Side-chain substitutions in a minibinder against a peptidase C51 domain-containing protein

The surface this binder covers on its target, a peptidase C51 domain-containing protein from Streptosporangiales, has a varied chemistry. It includes a helix rich in alanine and leucine near the start of the chain, a patch of tyrosines and alanines, and loops carrying acidic side chains. The binder is a 65-residue protein with three helices. All structures and binding outcomes described here are computed, not measured.

Target sequence: MTFAARTRVLTAALGLAAATAATVAFGGAAHADVAAEQARPSAEKLPQVSADRLLKVAEEQVGTKENAAGGGTKFHSWYMGSPRAKETVARDGGNVKAYTNAPWCEMFVSWVGEQVGLRPTVGWDAYTVTHAQWFKANKRWGVQAEPGAVVFFDWDGGSDLSGIDHVGFVKRDNGDGTITTIEGNTGNGKVEQRVRPKSQVTGYGYPQYTS

Starting binder sequence: DPDRKVERAFRRLLRRFQRELAKSPRPDDPAEQRRIYARELVKVGRFMNPIAYFRLLALGEEMLR

Folding the sequences together gives this model.
Amino acid sequence: MTFAARTRVLTAALGLAAATAATVAFGGAAHADVAAEQARPSAEKLPQVSADRLLKVAEEQVGTKENAAGGGTKFHSWYMGSPRAKETVARDGGNVKAYTNAPWCEMFVSWVGEQVGLRPTVGWDAYTVTHAQWFKANKRWGVQAEPGAVVFFDWDGGSDLSGIDHVGFVKRDNGDGTITTIEGNTGNGKVEQRVRPKSQVTGYGYPQYTS
Amino acid sequence: DPDRKVERAFRRLLRRFQRELAKSPRPDDPAEQRRIYARELVKVGRFMNPIAYFRLLALGEEMLR
């Protein structure tokens, strides 16, 4: 089979796989055990952590870079070794090894939250859509940028959670229609500070901070 | 639309793959094909969520089997 013929067959199979991929990419509702991460524990039991302290931990990671294969960050190692990776493959399909070179913006956000003891309110996930859905289900979702908010992007500018492509932390609202962020897996596979237009933001999740 | 985004990403990936494979001295070598596909997938994957990445990874494994 020529390369062109193989390419056309796989493009047609992608159309068929869109129906089967709905079963592969099925949402967190099909995996109630993934949603069992409790949002009910009182925020009064959380460590006293300011948004500025979380952002400092995120900023300290600036310059961390993936290897030539697109993986190999400490965020990959940490996520793959965590019990969460088993939960999210049970929900999403595949196996833990599939995370080896996966996009890692969520692993970075999850790692930062874990380092400061705020996992119950920052959350942890490998998939942007389910992380955003989790914030919304816990009534911590909105449209205003705030320092320390978890920002969710749709590069096409859509408002549906299902279209979310990318995630990071808000460092500040610049007051000019842009935000400054700290993000993983950006700038050719690095942790970087970025300036992003609000037009690409689907929304924000709000961890519970003391200030 | 998530499915439309995956389709666009795959078309972009295939164009990049074809272009890079055309530069290879061994375009019919299966190992070379898989190496080029994986490299180009990483570049495209920086703009997509991990579920889209898993779908494109699986498609490459099937295409290049």
């Amino acid at each position: 089979m020529t390369f062109a013929a193989r390419t056309r067959v796989l493009t047609a199979a992608l159309g068929l796989a869109a129906a089967t991929a709905a079963t592969v990419a099925f949402g967190g509702a099909a995996h109630a055990d993934v949603a069992a991460e409790q949002a009910r524990p009182s925020a009064e039991k959380l460590p006293q952590v300011s948004a500025d302290r979380l952002l400092k931990v995120a900023e300290e990671q600036v310059g961390t870079k993936e290897n030539a294969a697109g993986g190999g960050t400490k965020f990959h190692s940490w996520y793959m070794g965590s019990p969460r990776a088993k939960e999210t493959v049970a929900r999403d399909g595949g196996n833990v090894k599939a995370y080896t070179n996966a996009p890692w913006c969520e692993m970075f956000v999850s790692w930062v939250g874990e380092q400061v003891g705020l996992r119950p309110t920052v959350g942890w996930d490998a998939y942007t859509v389910t992380h955003a859905q989790w914030f919304k289900a816990n009534k911590r979702w909105g449209v205003q940028a705030e320092p320390g908010a978890v920002v969710f992007f749709d590069w096409d500018g859509g408002s549906d959670l299902s279209g979310i492509d990318h995630v990071g932390f808000v460092k500040r609202d610049n007051g000019d229609g842009t935000i400054t962020t700290i993000e993983g897996n950006t700038g050719n596979g690095k942790v970087e500070q970025r300036v992003r237009p609000k037009s690409q933001v689907t929304g924000y999740g709000y961890p519970q901070y003391t200030s | 639309d998530p499915d439309r985004k995956v389709e666009r990403a795959f078309r972009r990936l295939l164009r990049r793959f074809q272009r890079e494979l055309a530069k290879s001295p061994r375009p019919d070598d299966p190992a070379e094909q898989r190496r080029i596909y994986a490299r180009e997938l990483v570049k495209v994957g920086r703009f997509m969520n991990p579920i889209a990445y898993f779908r494109l990874l699986a498609l490459g494994e099937e295409m290049l089997r």

Each variant is made from the best design so far, called the incumbent, and is compared with it. The starting design is the first incumbent.

With phenylalanine in place of Ile51 and tryptophan in place of Leu59, both in the third helix, the binder is predicted to hold the target more loosely than the incumbent does. Ile51 rests against target Asp92 and Tyr127, whereas phenylalanine keeps only Tyr127. Position 59 trades target Leu14 for Leu10. The binder shifts, and its Phe47 loses a backbone hydrogen bond to target Trp155. The larger rings may fit poorly, though neither can be blamed alone.

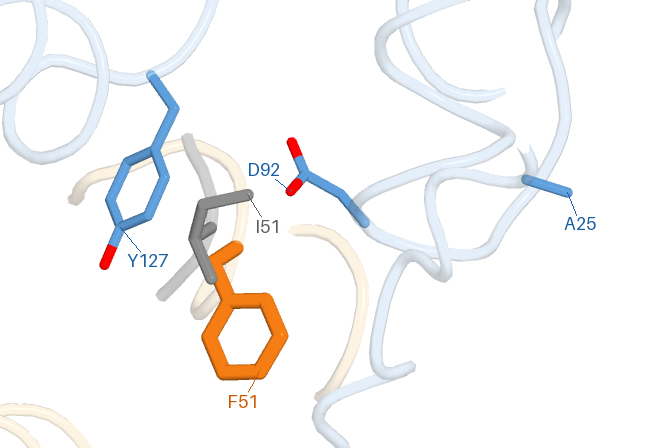
Phenylalanine in place of Ile51, with the old side chain gray, the new one orange, and target Ala25, Asp92 and Tyr127 blue. Here and below, any dashes link polar atoms that lie close in one sampled model; the text counts only contacts that most of the models share.

Once valine is introduced in place of Lys5 and isoleucine in place of Met63, the modelled interaction weakens sharply. Lys5, in the first helix, forms salt bridges with target Asp154, Asp156 and Asp165 and a hydrogen bond to the backbone of target Gly163. Met63, in the third helix, lies against target Leu10. The variant cannot be placed reliably on the target, so its contacts are unknown, but removing a positive charge from an acidic cluster is a likely cost.

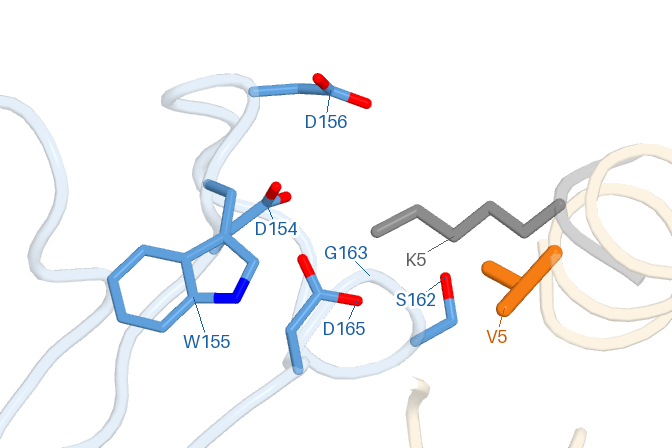
Valine in place of Lys5, beside target Asp154, Asp156, Gly163 and Asp165.

With glutamate in place of Asp3 and arginine in place of Ile51, the binder is expected to bind more strongly. Position 3, in the first helix, touches target Ala18 either way. Arginine keeps the contact with target Tyr127 and adds a salt bridge to target Asp92, although it comes close to the like charge of target Arg91. The bridge may help, but the two substitutions are not separated. This variant becomes the incumbent.

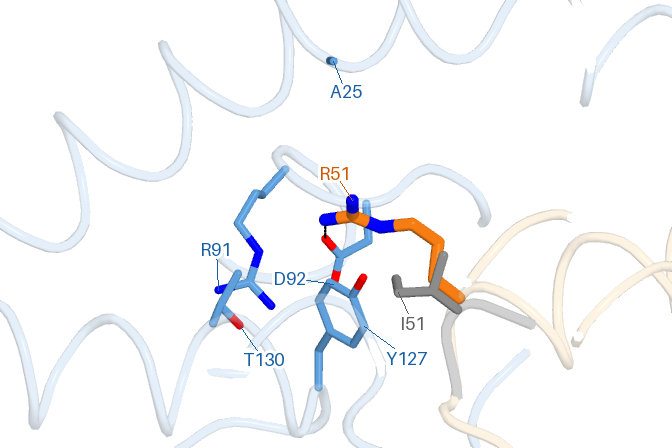
Arginine in place of Ile51, near target Arg91, Asp92 and Tyr127.

For glutamine in place of Lys5 and histidine in place of Leu64, the prediction is much weaker binding than the incumbent's. No dependable model of the complex emerges. Glutamine can form hydrogen bonds but cannot reproduce lysine's salt bridges to the target aspartates, and histidine is a more polar partner for target Phe3 than the leucine at the end of the third helix. Either could contribute.

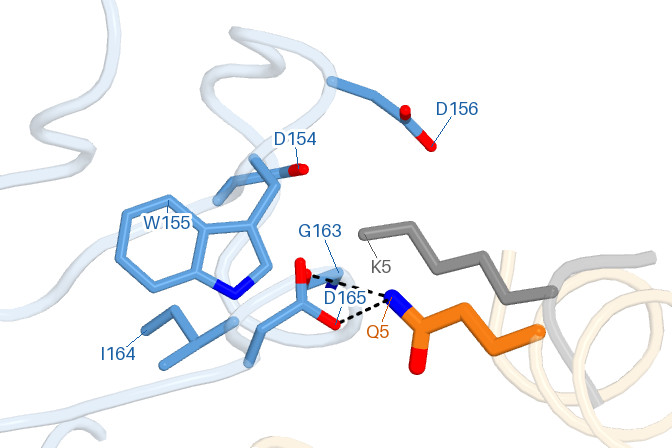
Glutamine in place of Lys5, beside target Asp154, Asp156, Gly163 and Asp165.

The variant with tyrosine in place of Arg46 has a predicted affinity below the incumbent's. From the second helix, Arg46 makes a salt bridge with target Glu66 and lies along target Asn188 and Gly189. Tyrosine keeps those neighbours, hydrogen bonds to Glu66 and also reaches target Asn185. The extra contact apparently does not repay the lost charge pairing.

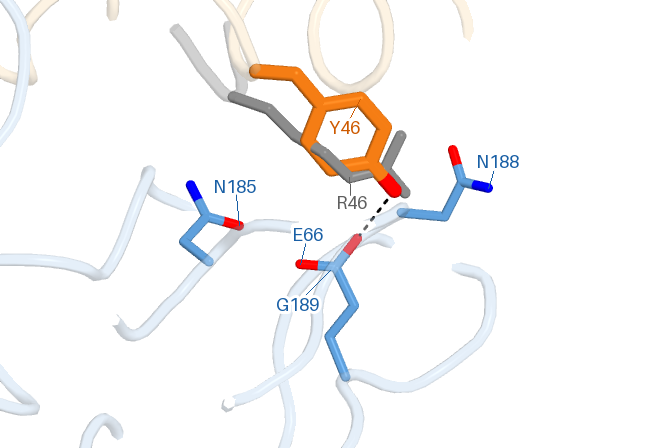
Tyrosine in place of Arg46, with target Glu66, Asn185, Asn188 and Gly189.

After phenylalanine is put in place of Glu3 and leucine in place of Met48, the binder's computed hold is looser than the incumbent's. Position 3 moves from target Ala18 to Ala22. Position 48, in the loop before the third helix, only grazes target Pro103 and Asp165 with either side chain. The binder settles differently, parting its Phe47 from target Trp155 and its Leu59 from target Leu14, so the cost may lie partly away from the substituted sites.

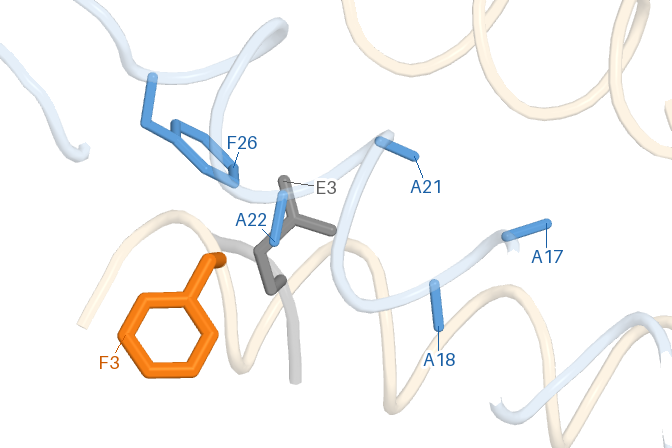
Phenylalanine in place of Glu3, near target Ala18, Ala22 and Phe26.

Once histidine stands in place of Arg8 and tyrosine in place of Met63, the predicted interaction weakens greatly. Arg8, in the first helix, pairs with target Asp156, and Met63 sits against target Thr7 and Leu10. Neither replacement keeps a stable contact, and the displaced binder also loses contacts with target Leu14 and Ala69. A salt bridge and nonpolar packing disappear together, so their shares are unclear.

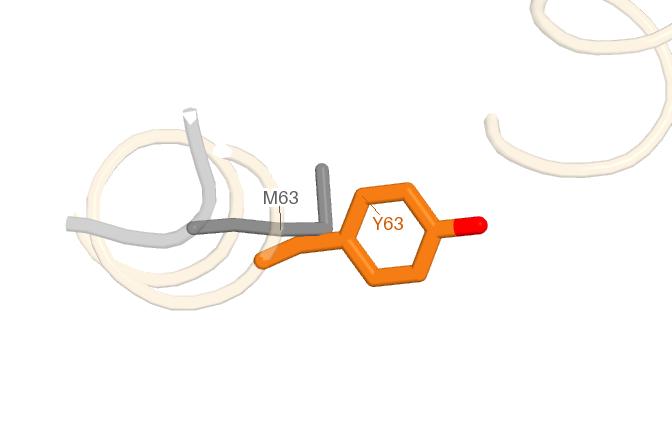
Tyrosine in place of Met63, with the old binder laid onto the new pose and no target residue near enough to draw.

With asparagine in place of Pro2, the binder is predicted to bind about as strongly as before. At the start of the first helix, proline rests on target Ser162, while asparagine only brushes target Ser162 and Gly163. This contact seems to matter little, and the incumbent stays.

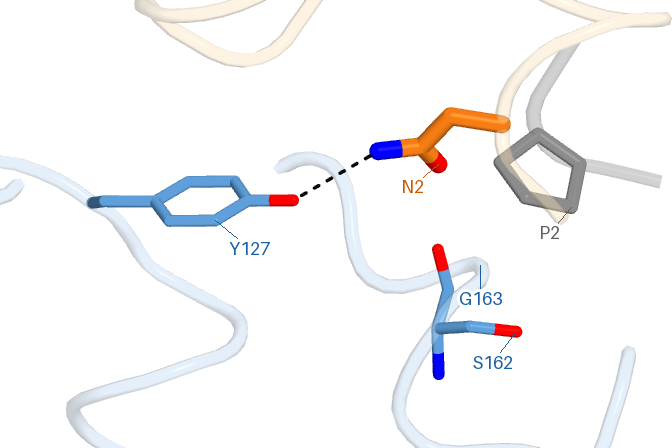
Asparagine in place of Pro2, near target Tyr127, Ser162 and Gly163.

For isoleucine in place of Met48 and glutamine in place of Arg51, computed binding improves on the incumbent's. Position 48 remains at the fringe, just reaching target Asp165. Glutamine stays against target Tyr127, giving up the salt bridge to target Asp92 but also escaping the like charge of target Arg91. The binder moves: its Asn49 gains a hydrogen bond to the backbone of target Ile164 and contact with Asp165, and its Phe54 meets target Ala102. In exchange, Asn49 leaves target Tyr127 and Phe47 loosens from target Trp155. Relief of repulsion or the new seating could explain the gain. Both substitutions are carried forward.

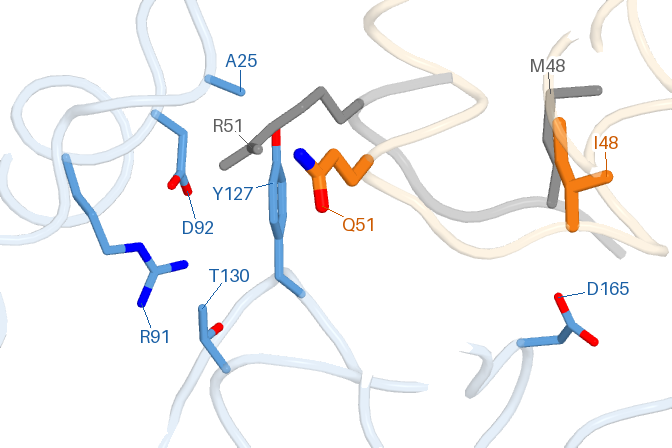
Glutamine in place of Arg51 and isoleucine in place of Met48, with target Arg91, Asp92, Tyr127 and Asp165.

With leucine in place of Gly45 and histidine in place of Leu59, expected affinity sinks far below the incumbent's. Gly45, in the second helix, lies just within reach of target Pro103, and Leu59 lightly touches target Leu14, Ala17 and Ala18. The variant's position on the target is too uncertain to read contacts from. Crowding at the former glycine or a polar ring facing a nonpolar helix are possible causes.

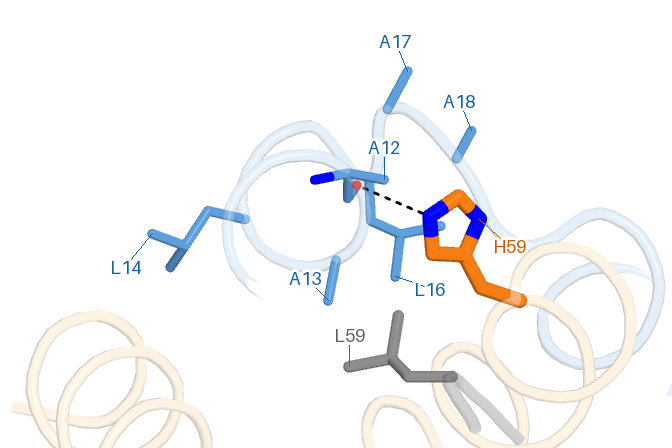
Histidine in place of Leu59, near target Leu14, Ala17 and Ala18.

After arginine is put in place of Gln33 and methionine in place of Phe47, both in the second helix, the modelled binder holds on about as tightly as the incumbent. Position 33 has no lasting target contact in either form, and methionine skims target Trp155 much as phenylalanine does. The binder shifts without evident cost, and neither substitution is kept.

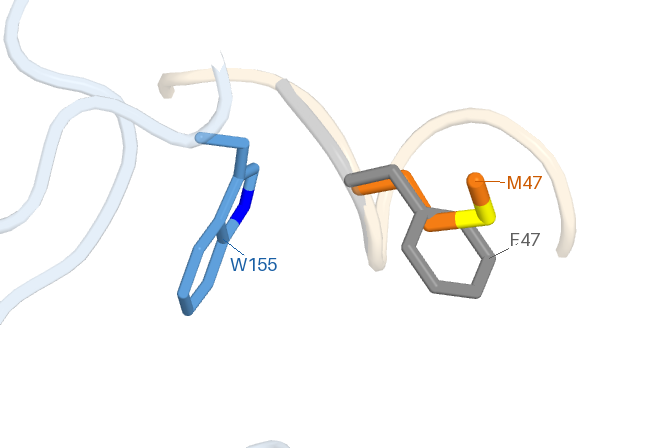
Methionine in place of Phe47, beside target Trp155.

Once serine is introduced in place of Arg46, the computed interaction weakens. The short side chain loses both the salt bridge to target Glu66 and the packing against target Asn188. Elsewhere, binder Gln18 gains target Phe3 and binder Pro50 loses target Ala126. Together with the tyrosine result, this suggests that position 46 benefits from a long, positively charged side chain.

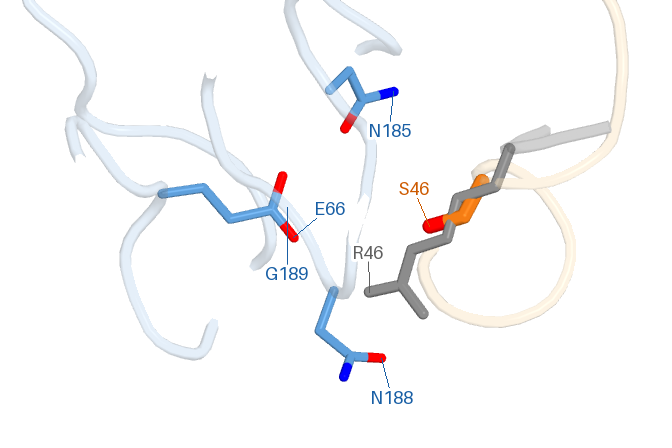
Serine in place of Arg46, with target Glu66, Asn185, Asn188 and Gly189.

With arginine in place of Val42, the binder is predicted to bind far more weakly. Valine, in the second helix, sits against target Ala69. Arginine keeps that contact and adds a hydrogen bond to the backbone of target Ala68, so the contacts do not explain the loss.

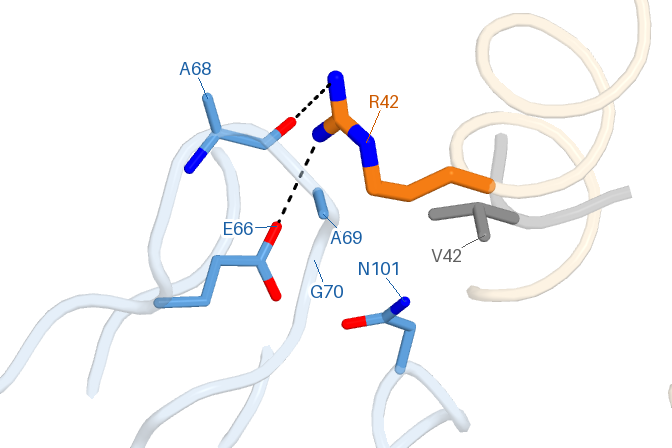
Arginine in place of Val42, near target Ala68, Ala69 and Gly70.

For phenylalanine in place of Leu57, in the third helix, the prediction is weaker binding than the incumbent's. The ring presses against target Ala98, which leucine hardly reaches, but the binder moves. Its Phe54 gains target Ala126, while its Pro50 loses target Ala126 and Tyr127 and its Lys5 packs less closely on target Asp156. A closer local contact seems to come at the expense of the wider fit.

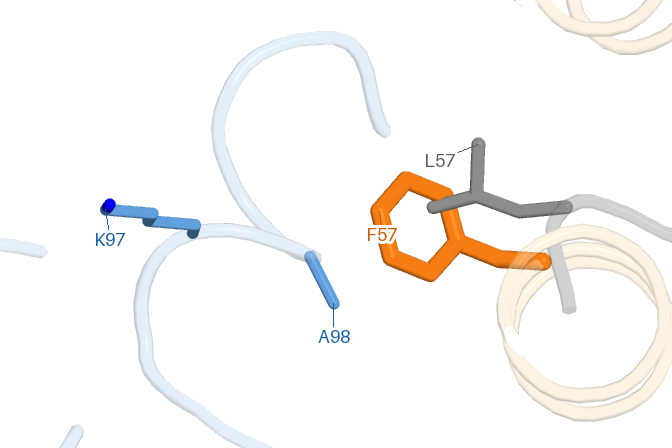
Phenylalanine in place of Leu57, beside target Lys97 and Ala98.

The variant with histidine in place of Arg8 and lysine in place of Ile48 falls far below the incumbent in predicted affinity. Histidine again loses the salt bridge to target Asp156. In the shifted complex, the new lysine lies against target His166 and binder Met63 gains target Val9. Both variants carrying His8 fare badly, which points to the lost bridge, although neither isolates it.

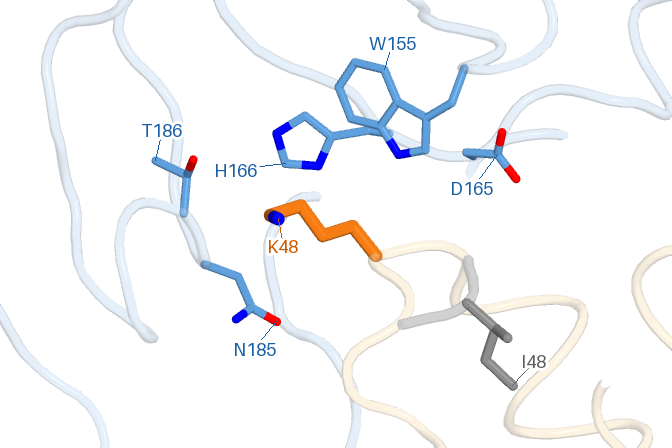
Lysine in place of Ile48, with the old binder laid onto the new pose, near target Trp155, Asp165 and His166.

After isoleucine is put in place of Pro50, the binder is predicted to hold the target much more tightly than the incumbent does. At the start of the third helix, proline touches target Ala126, Tyr127 and Thr128. Isoleucine keeps the first two and reaches target Tyr99 and Ala102 instead of Thr128. As the binder adjusts, its Glu3 meets target Ala18, its Asn49 regains target Tyr127, and its Lys5 packs against target Asp165 instead of Asp156. Binder Phe54 gives up target Ala102 and Tyr127. The branched side chain probably fills the tyrosine and alanine patch better than proline's compact ring. This variant becomes the incumbent.

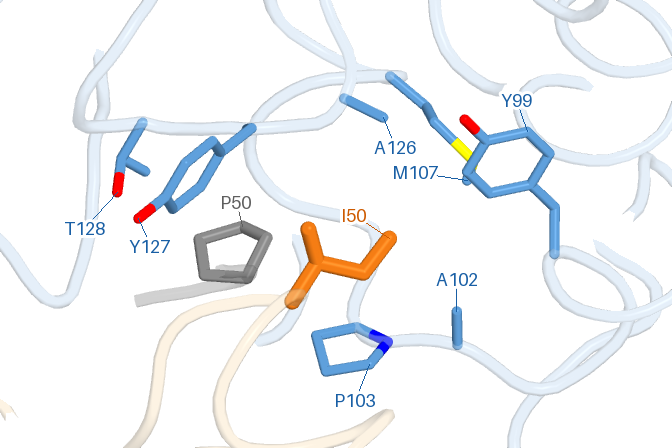
Isoleucine in place of Pro50, among target Tyr99, Ala102, Ala126, Tyr127 and Thr128.

Once phenylalanine stands in place of Asn49 and tyrosine in place of Leu64, the modelled interaction weakens severely. From the loop, Asn49 hydrogen bonds to the backbone of target Ile164 and fits against target Tyr127 and Asp165. A phenylalanine side chain cannot make that bond and only skirts these residues. Tyr64 loses leucine's contact with target Phe3, and the binder's first helix slips from target Phe3, Thr7 and Ala18. Either substitution could drive the loss.

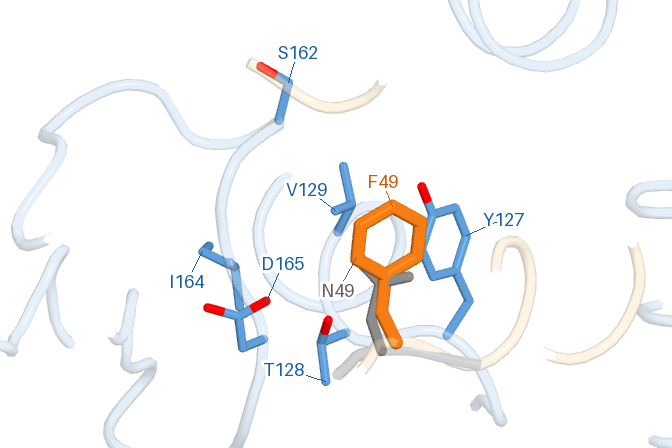
Phenylalanine in place of Asn49, near target Tyr127, Ile164 and Asp165.

With isoleucine in place of both Phe10 and Arg55, the binder is expected to bind about as strongly as before. Phe10, in the first helix, rests on target Leu14, and Arg55, in the third, on target Ala18. Both isoleucines make only glancing contact with that target helix. The binder shifts, bringing its Leu57 onto target Ala98 while its first helix loses some packing. The changes may offset one another, and the incumbent stays.

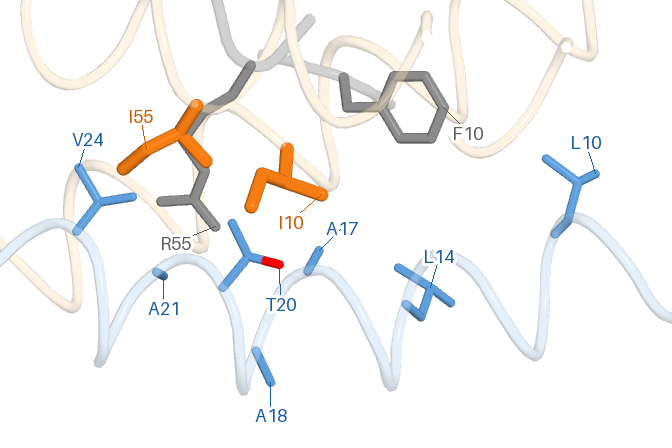
Isoleucine in place of both Arg55 and Phe10, near target Leu14, Ala17, Ala18, Thr20, Ala21 and Val24.

The best design overall has glutamate in place of Asp3, isoleucine in place of Met48, isoleucine in place of Pro50 and glutamine in place of Ile51. Its predicted binding is far better than the starting design's, and its interface is modelled with confidence.

Final binder sequence: DPERKVERAFRRLLRRFQRELAKSPRPDDPAEQRRIYARELVKVGRFINIQAYFRLLALGEEMLR

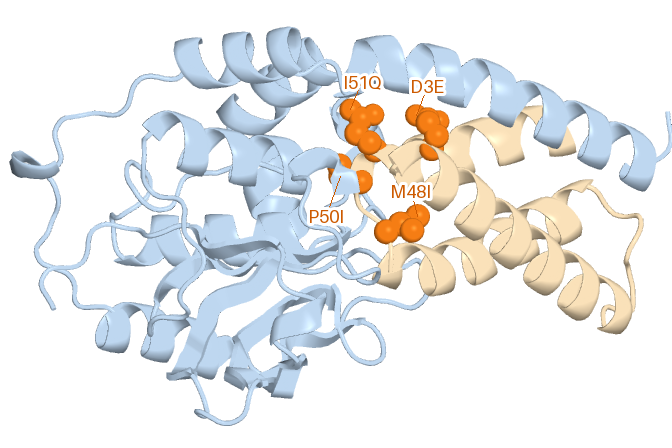
The whole final complex, with the target pale blue, the binder pale orange and the side chains that differ from the start as orange spheres.

The predictions favor a binder that meets the target's acidic loops with positive charge: Lys5 at target Asp154, Asp156 and Asp165, Arg8 at target Asp156, and Arg46 at target Glu66. The evidence is direct for Arg46 and rests on paired substitutions for the other two. At the tyrosine and alanine patch they favor a branched nonpolar side chain, with Ile50 giving the clearest single gain and binder Tyr53 and Phe54 packing nearby. Paired substitutions also support a small hydrogen-bonding residue at binder position 49, a neutral polar one at 51, and nonpolar Leu59, Met63 and Leu64 along the target's first helix.

Binder positions 2, 10, 33, 47 and 55 tolerate the replacements tried. The predictions disfavor removing the charges at 5, 8 and 46, putting arginine at 42 or phenylalanine at 57, and, less certainly, adding bulk at 45 or aromatic rings at 49, 59, 63 and 64. They favor preserving the fit across the whole surface over adding a local contact that unsettles it.